# A minibinder against a pigeon pea retrotransposon polyprotein

The target comes from the retrovirus-related Pol polyprotein of transposon TNT 1-94 in Cajanus cajan: MKAHLKPLLLTLMIKGHKVNKVLVNGGVVINILPRTMLKRFGKILVDLKPHNILISDYAGKSSQPEGMILLDVEKGTVKRTTMFIVTPSKANFNVLLGREWIHGVGAVSSNVHQKIFFCNDDEGLEVLDADQKEYEVGMYFADQ

The starting design is a 69-residue minibinder: PPIRRRRFVLKGQRFRAEFDRETGNLRIIQLPNPDGTNRPIDHDDLLIYVFQNLGFEDASEALRNQFLQ

Predicted starting complex, target first:
Amino acid sequence: MKAHLKPLLLTLMIKGHKVNKVLVNGGVVINILPRTMLKRFGKILVDLKPHNILISDYAGKSSQPEGMILLDVEKGTVKRTTMFIVTPSKANFNVLLGREWIHGVGAVSSNVHQKIFFCNDDEGLEVLDADQKEYEVGMYFADQ
Amino acid sequence: PPIRRRRFVLKGQRFRAEFDRETGNLRIIQLPNPDGTNRPIDHDDLLIYVFQNLGFEDASEALRNQFLQ
């Protein structure tokens, strides 16, 4: 992602809760949920399904991210039960929606236009506008 | 090949990502720097980098399939 691009941020409903600072990043394949968001949805670590991701550090110590969870994500007419990888994240976003969600709902995202476009079979093009509030979430991704 | 491997550098630290297509296992392994300048890297930084820059779409699909059983 180029450093001059404005991050694409939404406010949407997840498990019936209004969630802001939702970063839409078409460069990332997976969706990410910071561990701290679990309690907002009444979830704890034992609710998570395990996964087969293993991380080994330089000293040979192995560890795993916390797990996976399904949550219902809704915005406008768009609804998707969405898989999240839960991380011990300290990032400035509340949720990251990657290509799994974007393609799963049949959307195209544009950071330049600050919009998400859906092509409905019945209605043609549906457009969702990004939030206009200033959040400092994109600095981390823009420097990568 | 049943195991896909990609090496990368993140914040001055060296890594190898390995995805085993038969088991669905993804391993992210930090490799010691020859000059001894090793330090830990946060897990979320590693996961975001791997899934953003290394194109492991089949690893994402394997995780979803494992979850759905």

The binder's third strand pairs with the target's backbone at Asn52, Leu54 and Ser56. Its two helices cover a hydrophobic surface that includes target Val29, Ile53 and Met68, with the target's Arg99 and Glu100 offering charged partners. All structures and outcomes here come from computation, not from experiment. Each step mutates the working design, the best binder so far.

## The paired strand and the helices beside it

The first step changes leucine 26 to methionine in the strand and leucine 63 to methionine in the second helix. Given these mutations, the model would expect essentially unaltered binding. Met26 keeps its backbone hydrogen bonds, both residues still lie against target Ile53, and Met63 trades target Met68 for Ile85. One flexible hydrophobic side chain seems to serve as well as another, and the leucines stay.

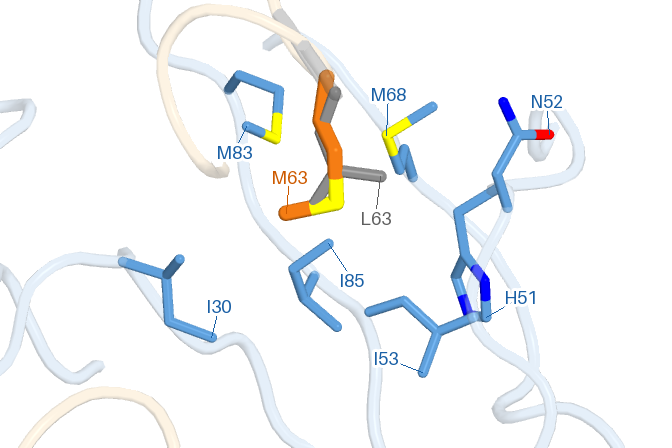
Leucine 63 to methionine near target Ile53, Met68 and Ile85, with the old side chain gray, the new one orange and target residues blue. Dashes in these pictures mark polar contacts in a single prediction; only those that persist from model to model count as bonds in the text.

Next come leucine 46 to alanine in the first helix and glutamine 69 to isoleucine at the C-terminus. Predicted engagement of the target wanes. Alanine gives up a light touch on target Ile55, and binder Leu47 leaves target Pro65, while position 69 still only grazes target Lys49. Thinner packing may be responsible, but the two mutations cannot be separated.

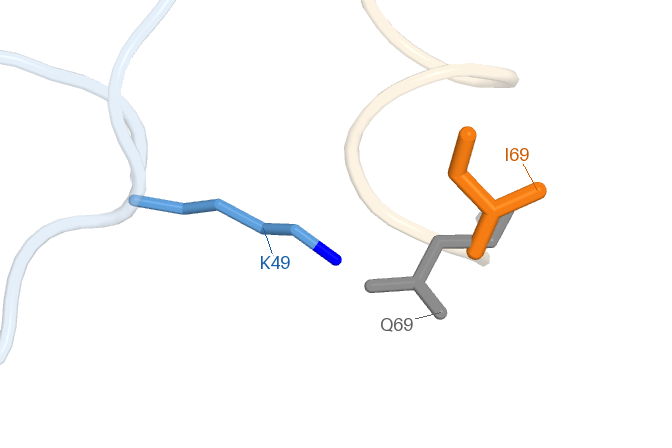
Glutamine 69 to isoleucine, with target Lys49.

As a result of changing phenylalanine 51 to valine, at the end of the first helix, computed affinity decreases. The phenylalanine rests on target Val29 and Ile30 and makes a backbone hydrogen bond with Val29. Valine loses these contacts and meets target Ile32 and Ile85 instead, suggesting that the binder resettles around a side chain too small for the space.

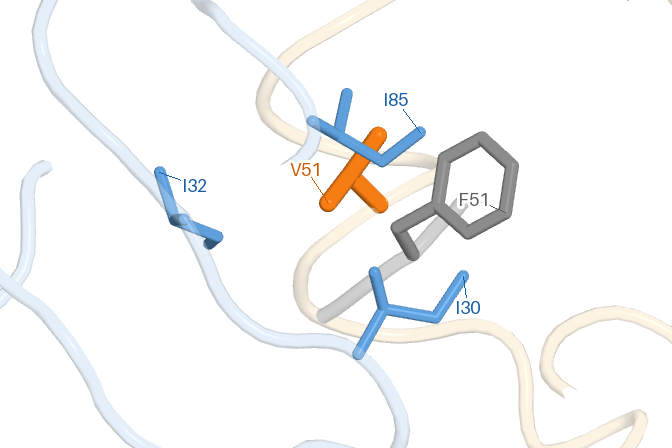
Phenylalanine 51 to valine near target Ile30, Ile32 and Ile85, with the old binder laid onto the new pose.

The variant with arginine 27 to valine and glutamine 30 to arginine, both in the strand, is predicted to lose a great deal of affinity. Originally Arg27 lies on target Leu54, while Gln30 contacts target Asp57 and Tyr58 and hydrogen-bonds to the latter's backbone. The variant cannot be placed reliably, so its contacts offer no explanation.

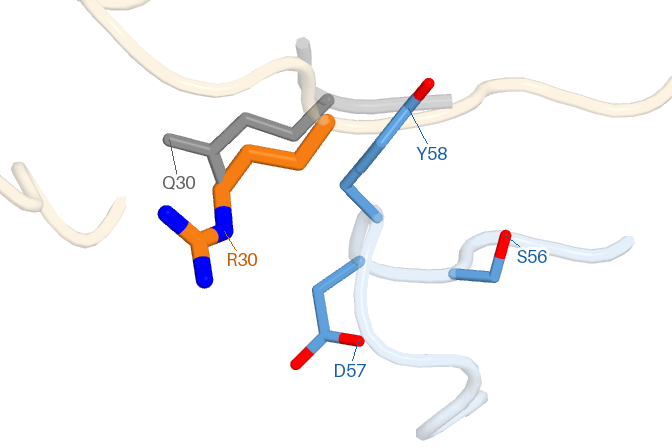
Glutamine 30 to arginine, with target Ser56, Asp57 and Tyr58.

With arginine 27 to methionine, again alongside glutamine 30 to arginine, modelled affinity trails that of the working design. Met27 only brushes target Leu54. Arg30 pairs through its backbone with target Ser56 and Tyr58, but neither it nor binder Asn38 now packs against the tyrosine. The milder loss implies that, in the company of Arg30, methionine suits position 27 better than valine.

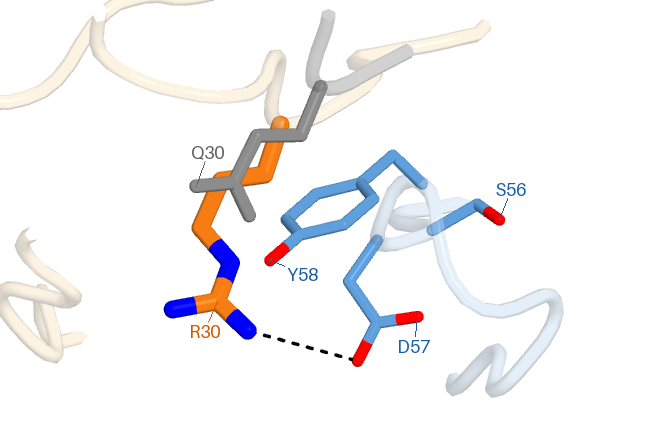
Glutamine 30 to arginine in the Met27 variant, with target Ser56, Asp57 and Tyr58.

Given glutamine 30 to asparagine alone, the model would expect diminished binding. The backbone bond to target Ser56 survives, but both the packing and the hydrogen bond with target Tyr58 disappear. The amide is the same, only one methylene closer to the backbone, so reach probably matters.

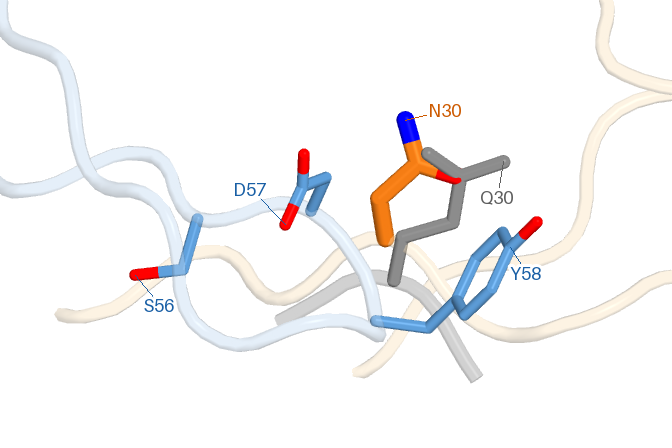
Glutamine 30 to asparagine, with target Ser56, Asp57 and Tyr58.

## Around the target's Val29 and Lys49

With glutamine 52 to aspartate, in the loop between the helices, predicted engagement persists about unchanged. Glutamine hydrogen-bonds to target Asn25, whereas aspartate bonds to the backbone of target Val29, and both touch target Val28. One polar contact apparently compensates for the other, and Gln52 stays.

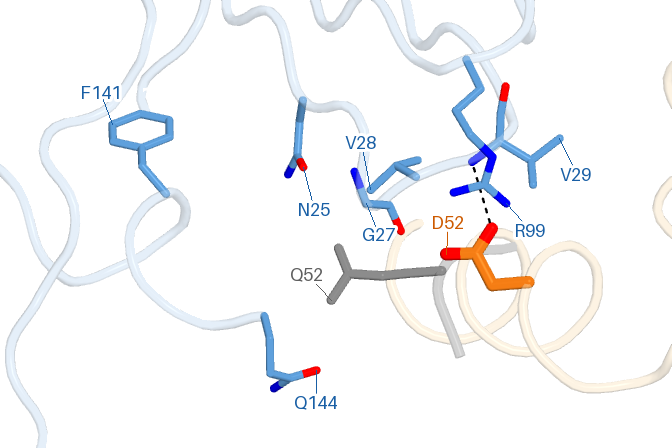
Glutamine 52 to aspartate, with target Asn25, Gly27, Val28 and Val29.

As a result of aspartate 45 to glycine in the first helix and phenylalanine 67 to methionine in the second, computed affinity falls. Glycine loses the hydrogen bond to target Tyr140 and may loosen the helix. Met67 keeps the ring's partners, target Lys49, Met68, Ile69 and Leu70, and adds Met83, though a flexible chain may fit them less snugly. Either mutation could carry the cost.

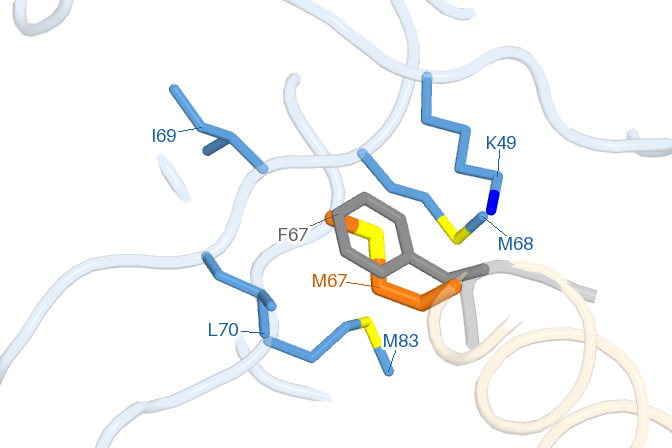
Phenylalanine 67 to methionine, with target Lys49, Met68, Ile69, Leu70 and Met83.

## Along the target's Ile53 and Ile55

The variant with leucine 26 to valine and glutamine 66 to asparagine should, by prediction, keep roughly the affinity of the working design. Valine, comfortable in a strand, preserves the backbone pairing and the contact with target Ile53. In the second helix, Asn66 loses the hydrogen bond to target Asn52, as does binder Asn25, so those bonds look dispensable. The pair is not carried forward.

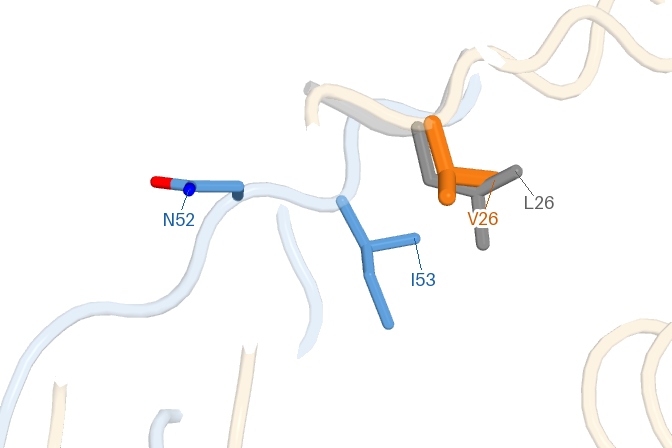
Leucine 26 to valine, with target Asn52 and Ile53.

For isoleucine 28 to tyrosine, modelled affinity falls far short of the working design's. The isoleucine sits mid-strand, pairing with target Leu54 and Ser56 while its side chain lies on target Ile55. No dependable arrangement emerges with tyrosine; plausibly the ring is too bulky to let the strands meet.

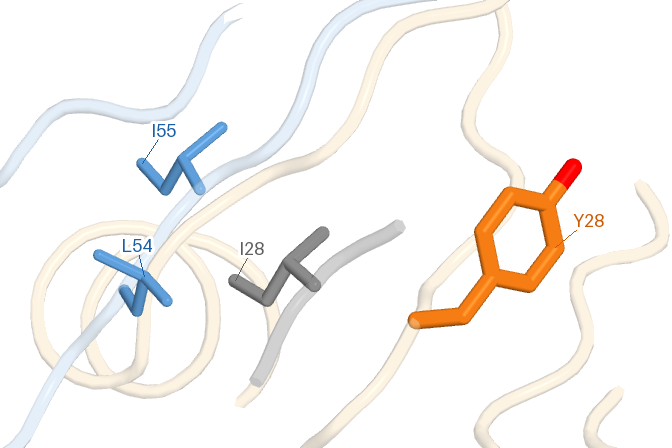
Isoleucine 28 to tyrosine near target Leu54 and Ile55, with the variant laid onto the earlier design's pose.

Given leucine 47 to methionine and leucine 63 to phenylalanine, one in each helix, the model would expect much the same binding. Both retain target Ile53 and reach target Ile85, although Phe63 lets go of target Met68. This patch seems to accept several large hydrophobic shapes without rewarding them, so the leucines remain.

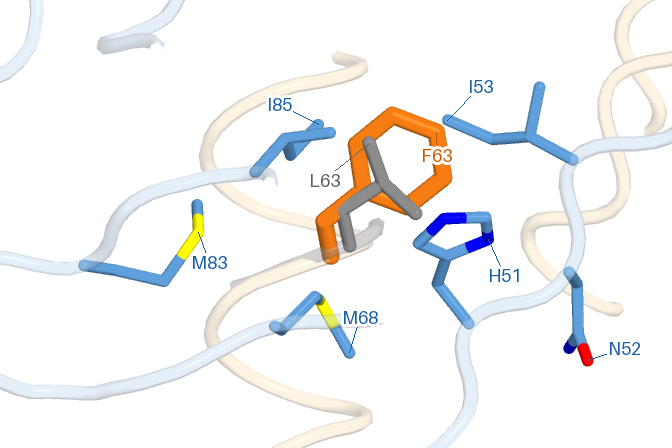
Leucine 63 to phenylalanine, with target Ile53, Met68 and Ile85.

With isoleucine 28 to valine and proline 40 to glutamine, predicted engagement wanes sharply. Again the complex is too uncertain to interpret. Valine would offer target Ile55 less surface, while losing the proline, which skims target Tyr58, could slacken the loop before the first helix. The step does not distinguish these possibilities.

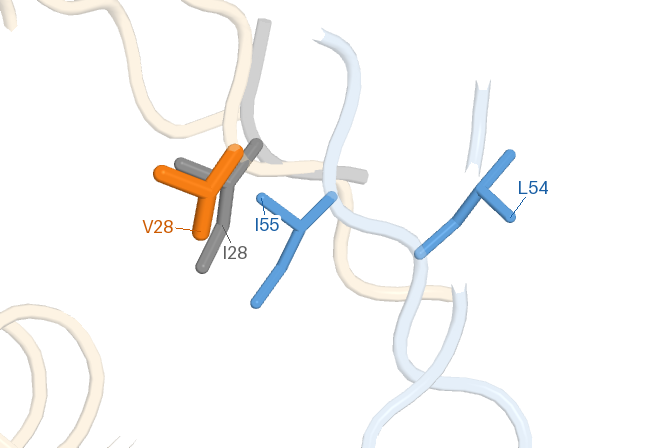
Isoleucine 28 to valine, with target Leu54 and Ile55.

## The rim of the interface

As a result of leucine 68 to isoleucine, at the end of the second helix, computed affinity more or less holds. Leucine only glances off target Lys49, and isoleucine makes no lasting contact. There seems little at stake here, and Leu68 stays.

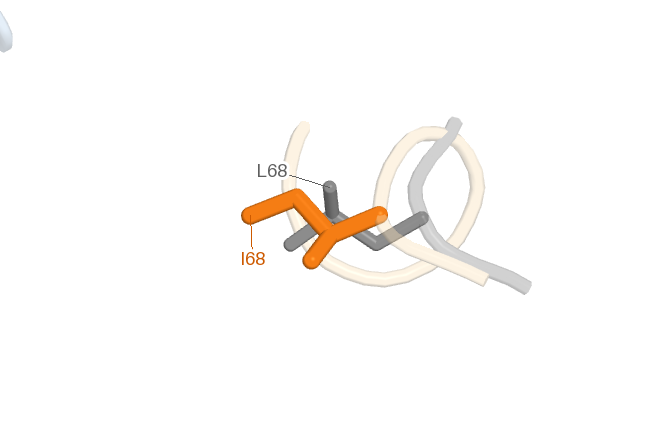
Leucine 68 to isoleucine, with no target residue close enough to draw.

The variant with glycine 24 to glutamate and aspartate 44 to serine is predicted to gain affinity, and it becomes the working design. Position 24, in the strand, remains marginal to target Asn52. Near the start of the first helix, Asp44 had hydrogen-bonded to target Ser89; Ser44 bonds to target Thr87 instead, and binder Asp42 takes over Ser89. The smaller residue may allow a better polar network, though neither mutation is tested alone.

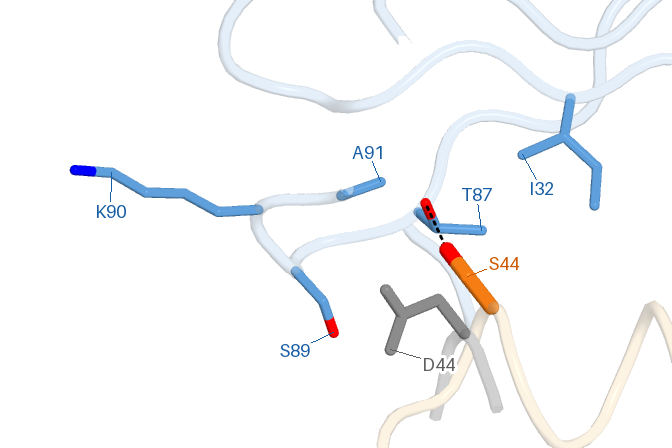
Aspartate 44 to serine, with target Ile32, Thr87 and Ser89.

With glutamine 30 to aspartate, modelled affinity trails far behind that of this new working design. Like asparagine, aspartate keeps the backbone bond to target Ser56 but loses target Tyr58. It also puts a negative charge against target Asp57, and that repulsion probably compounds the short reach.

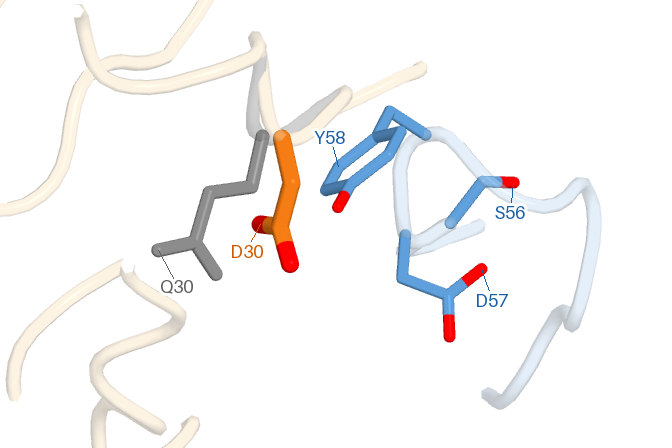
Glutamine 30 to aspartate, with target Ser56, Asp57 and Tyr58.

Given leucine 54 to glycine, in the loop between the helices, the model would expect improved binding, and the mutation is kept. Neither residue has a sustained contact with the target, so the effect looks indirect. Binder Phe51 regains its backbone bond with target Val29, and Ser44 gains one to target Ser89, although other contacts lapse, including binder Ile48 with target Tyr140. Glycine may let the loop turn more easily.

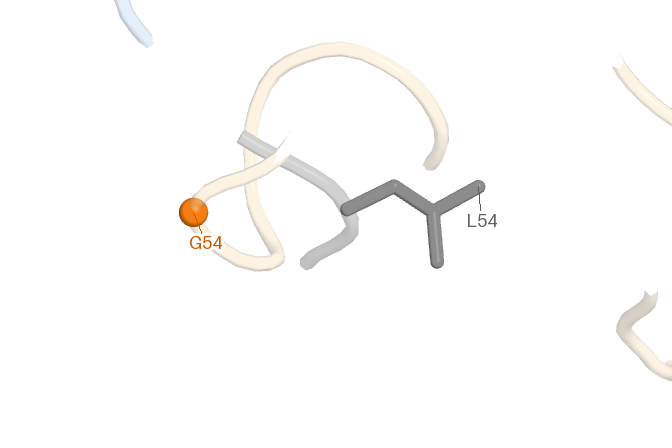
Leucine 54 to glycine, with the old binder laid onto the new pose and no target residue near enough to draw.

With glutamate 57 to aspartate, in the second helix, predicted engagement intensifies, and this too is carried forward. Both acids form a salt bridge with target Arg99, and binder Ile48 now returns to target Tyr140. A shorter side chain might hold the bridge with less freedom to lose, but the contacts do not settle the reason.

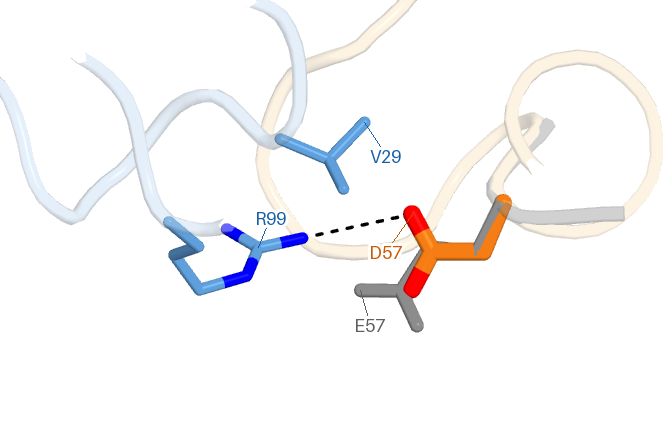
Glutamate 57 to aspartate, with target Val29 and Arg99.

As a result of arginine 27 to glutamate and histidine 43 to glutamine, computed affinity stays about level, and neither is adopted. Glu27 lies against target Leu54, suggesting that a positive charge is not required there. In the first helix, Gln43 preserves histidine's packing on target Ile55 and Pro88 and its hydrogen bond to target Ser63, losing only a backbone bond to target Ser89.

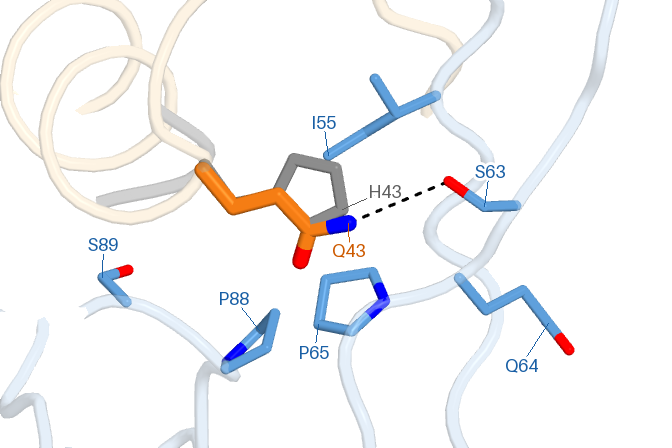
Histidine 43 to glutamine, with target Ile55, Ser63, Pro88 and Ser89.

## The interface as a whole

The best design carries Glu24, Ser44, Gly54 and Asp57. It is predicted to bind far better than the start, with a confidently modelled interface: PPIRRRRFVLKGQRFRAEFDRETENLRIIQLPNPDGTNRPIDHSDLLIYVFQNGGFDDASEALRNQFLQ

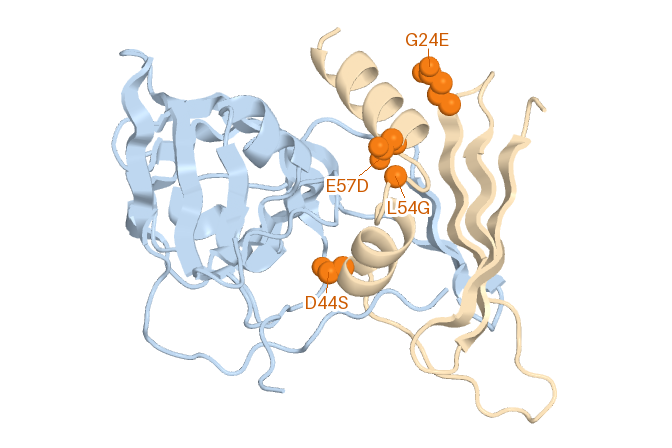
The final complex, with the target pale blue, the binder pale orange and side chains that differ from the start as orange spheres.

The predictions favor a binder that pairs its strand with the target's Asn52 to Ser56 through positions 26, 28 and 30. Isoleucine is best kept at 28, against target Ile55, and glutamine at 30, where it reaches target Tyr58. The helices supply hydrophobic cover, with binder Phe51 on target Val29 and Ile30, Ile48 on target Ile32 and Phe93, and Phe67 on target Met68 to Leu70. Binder positions 26, 47 and 63, around target Ile53, tolerate other hydrophobic side chains.

At the edges, the favored arrangement has binder Asp57 facing target Arg99, Arg64 facing target Glu100, and glycine in the loop at 54. Serine at 44, bonding to target Thr87, is favored together with Glu24. The predictions argue against a bulky ring at 28, a small residue at 51, and a shortened side chain at 30, above all an acidic one beside the target's Asp57.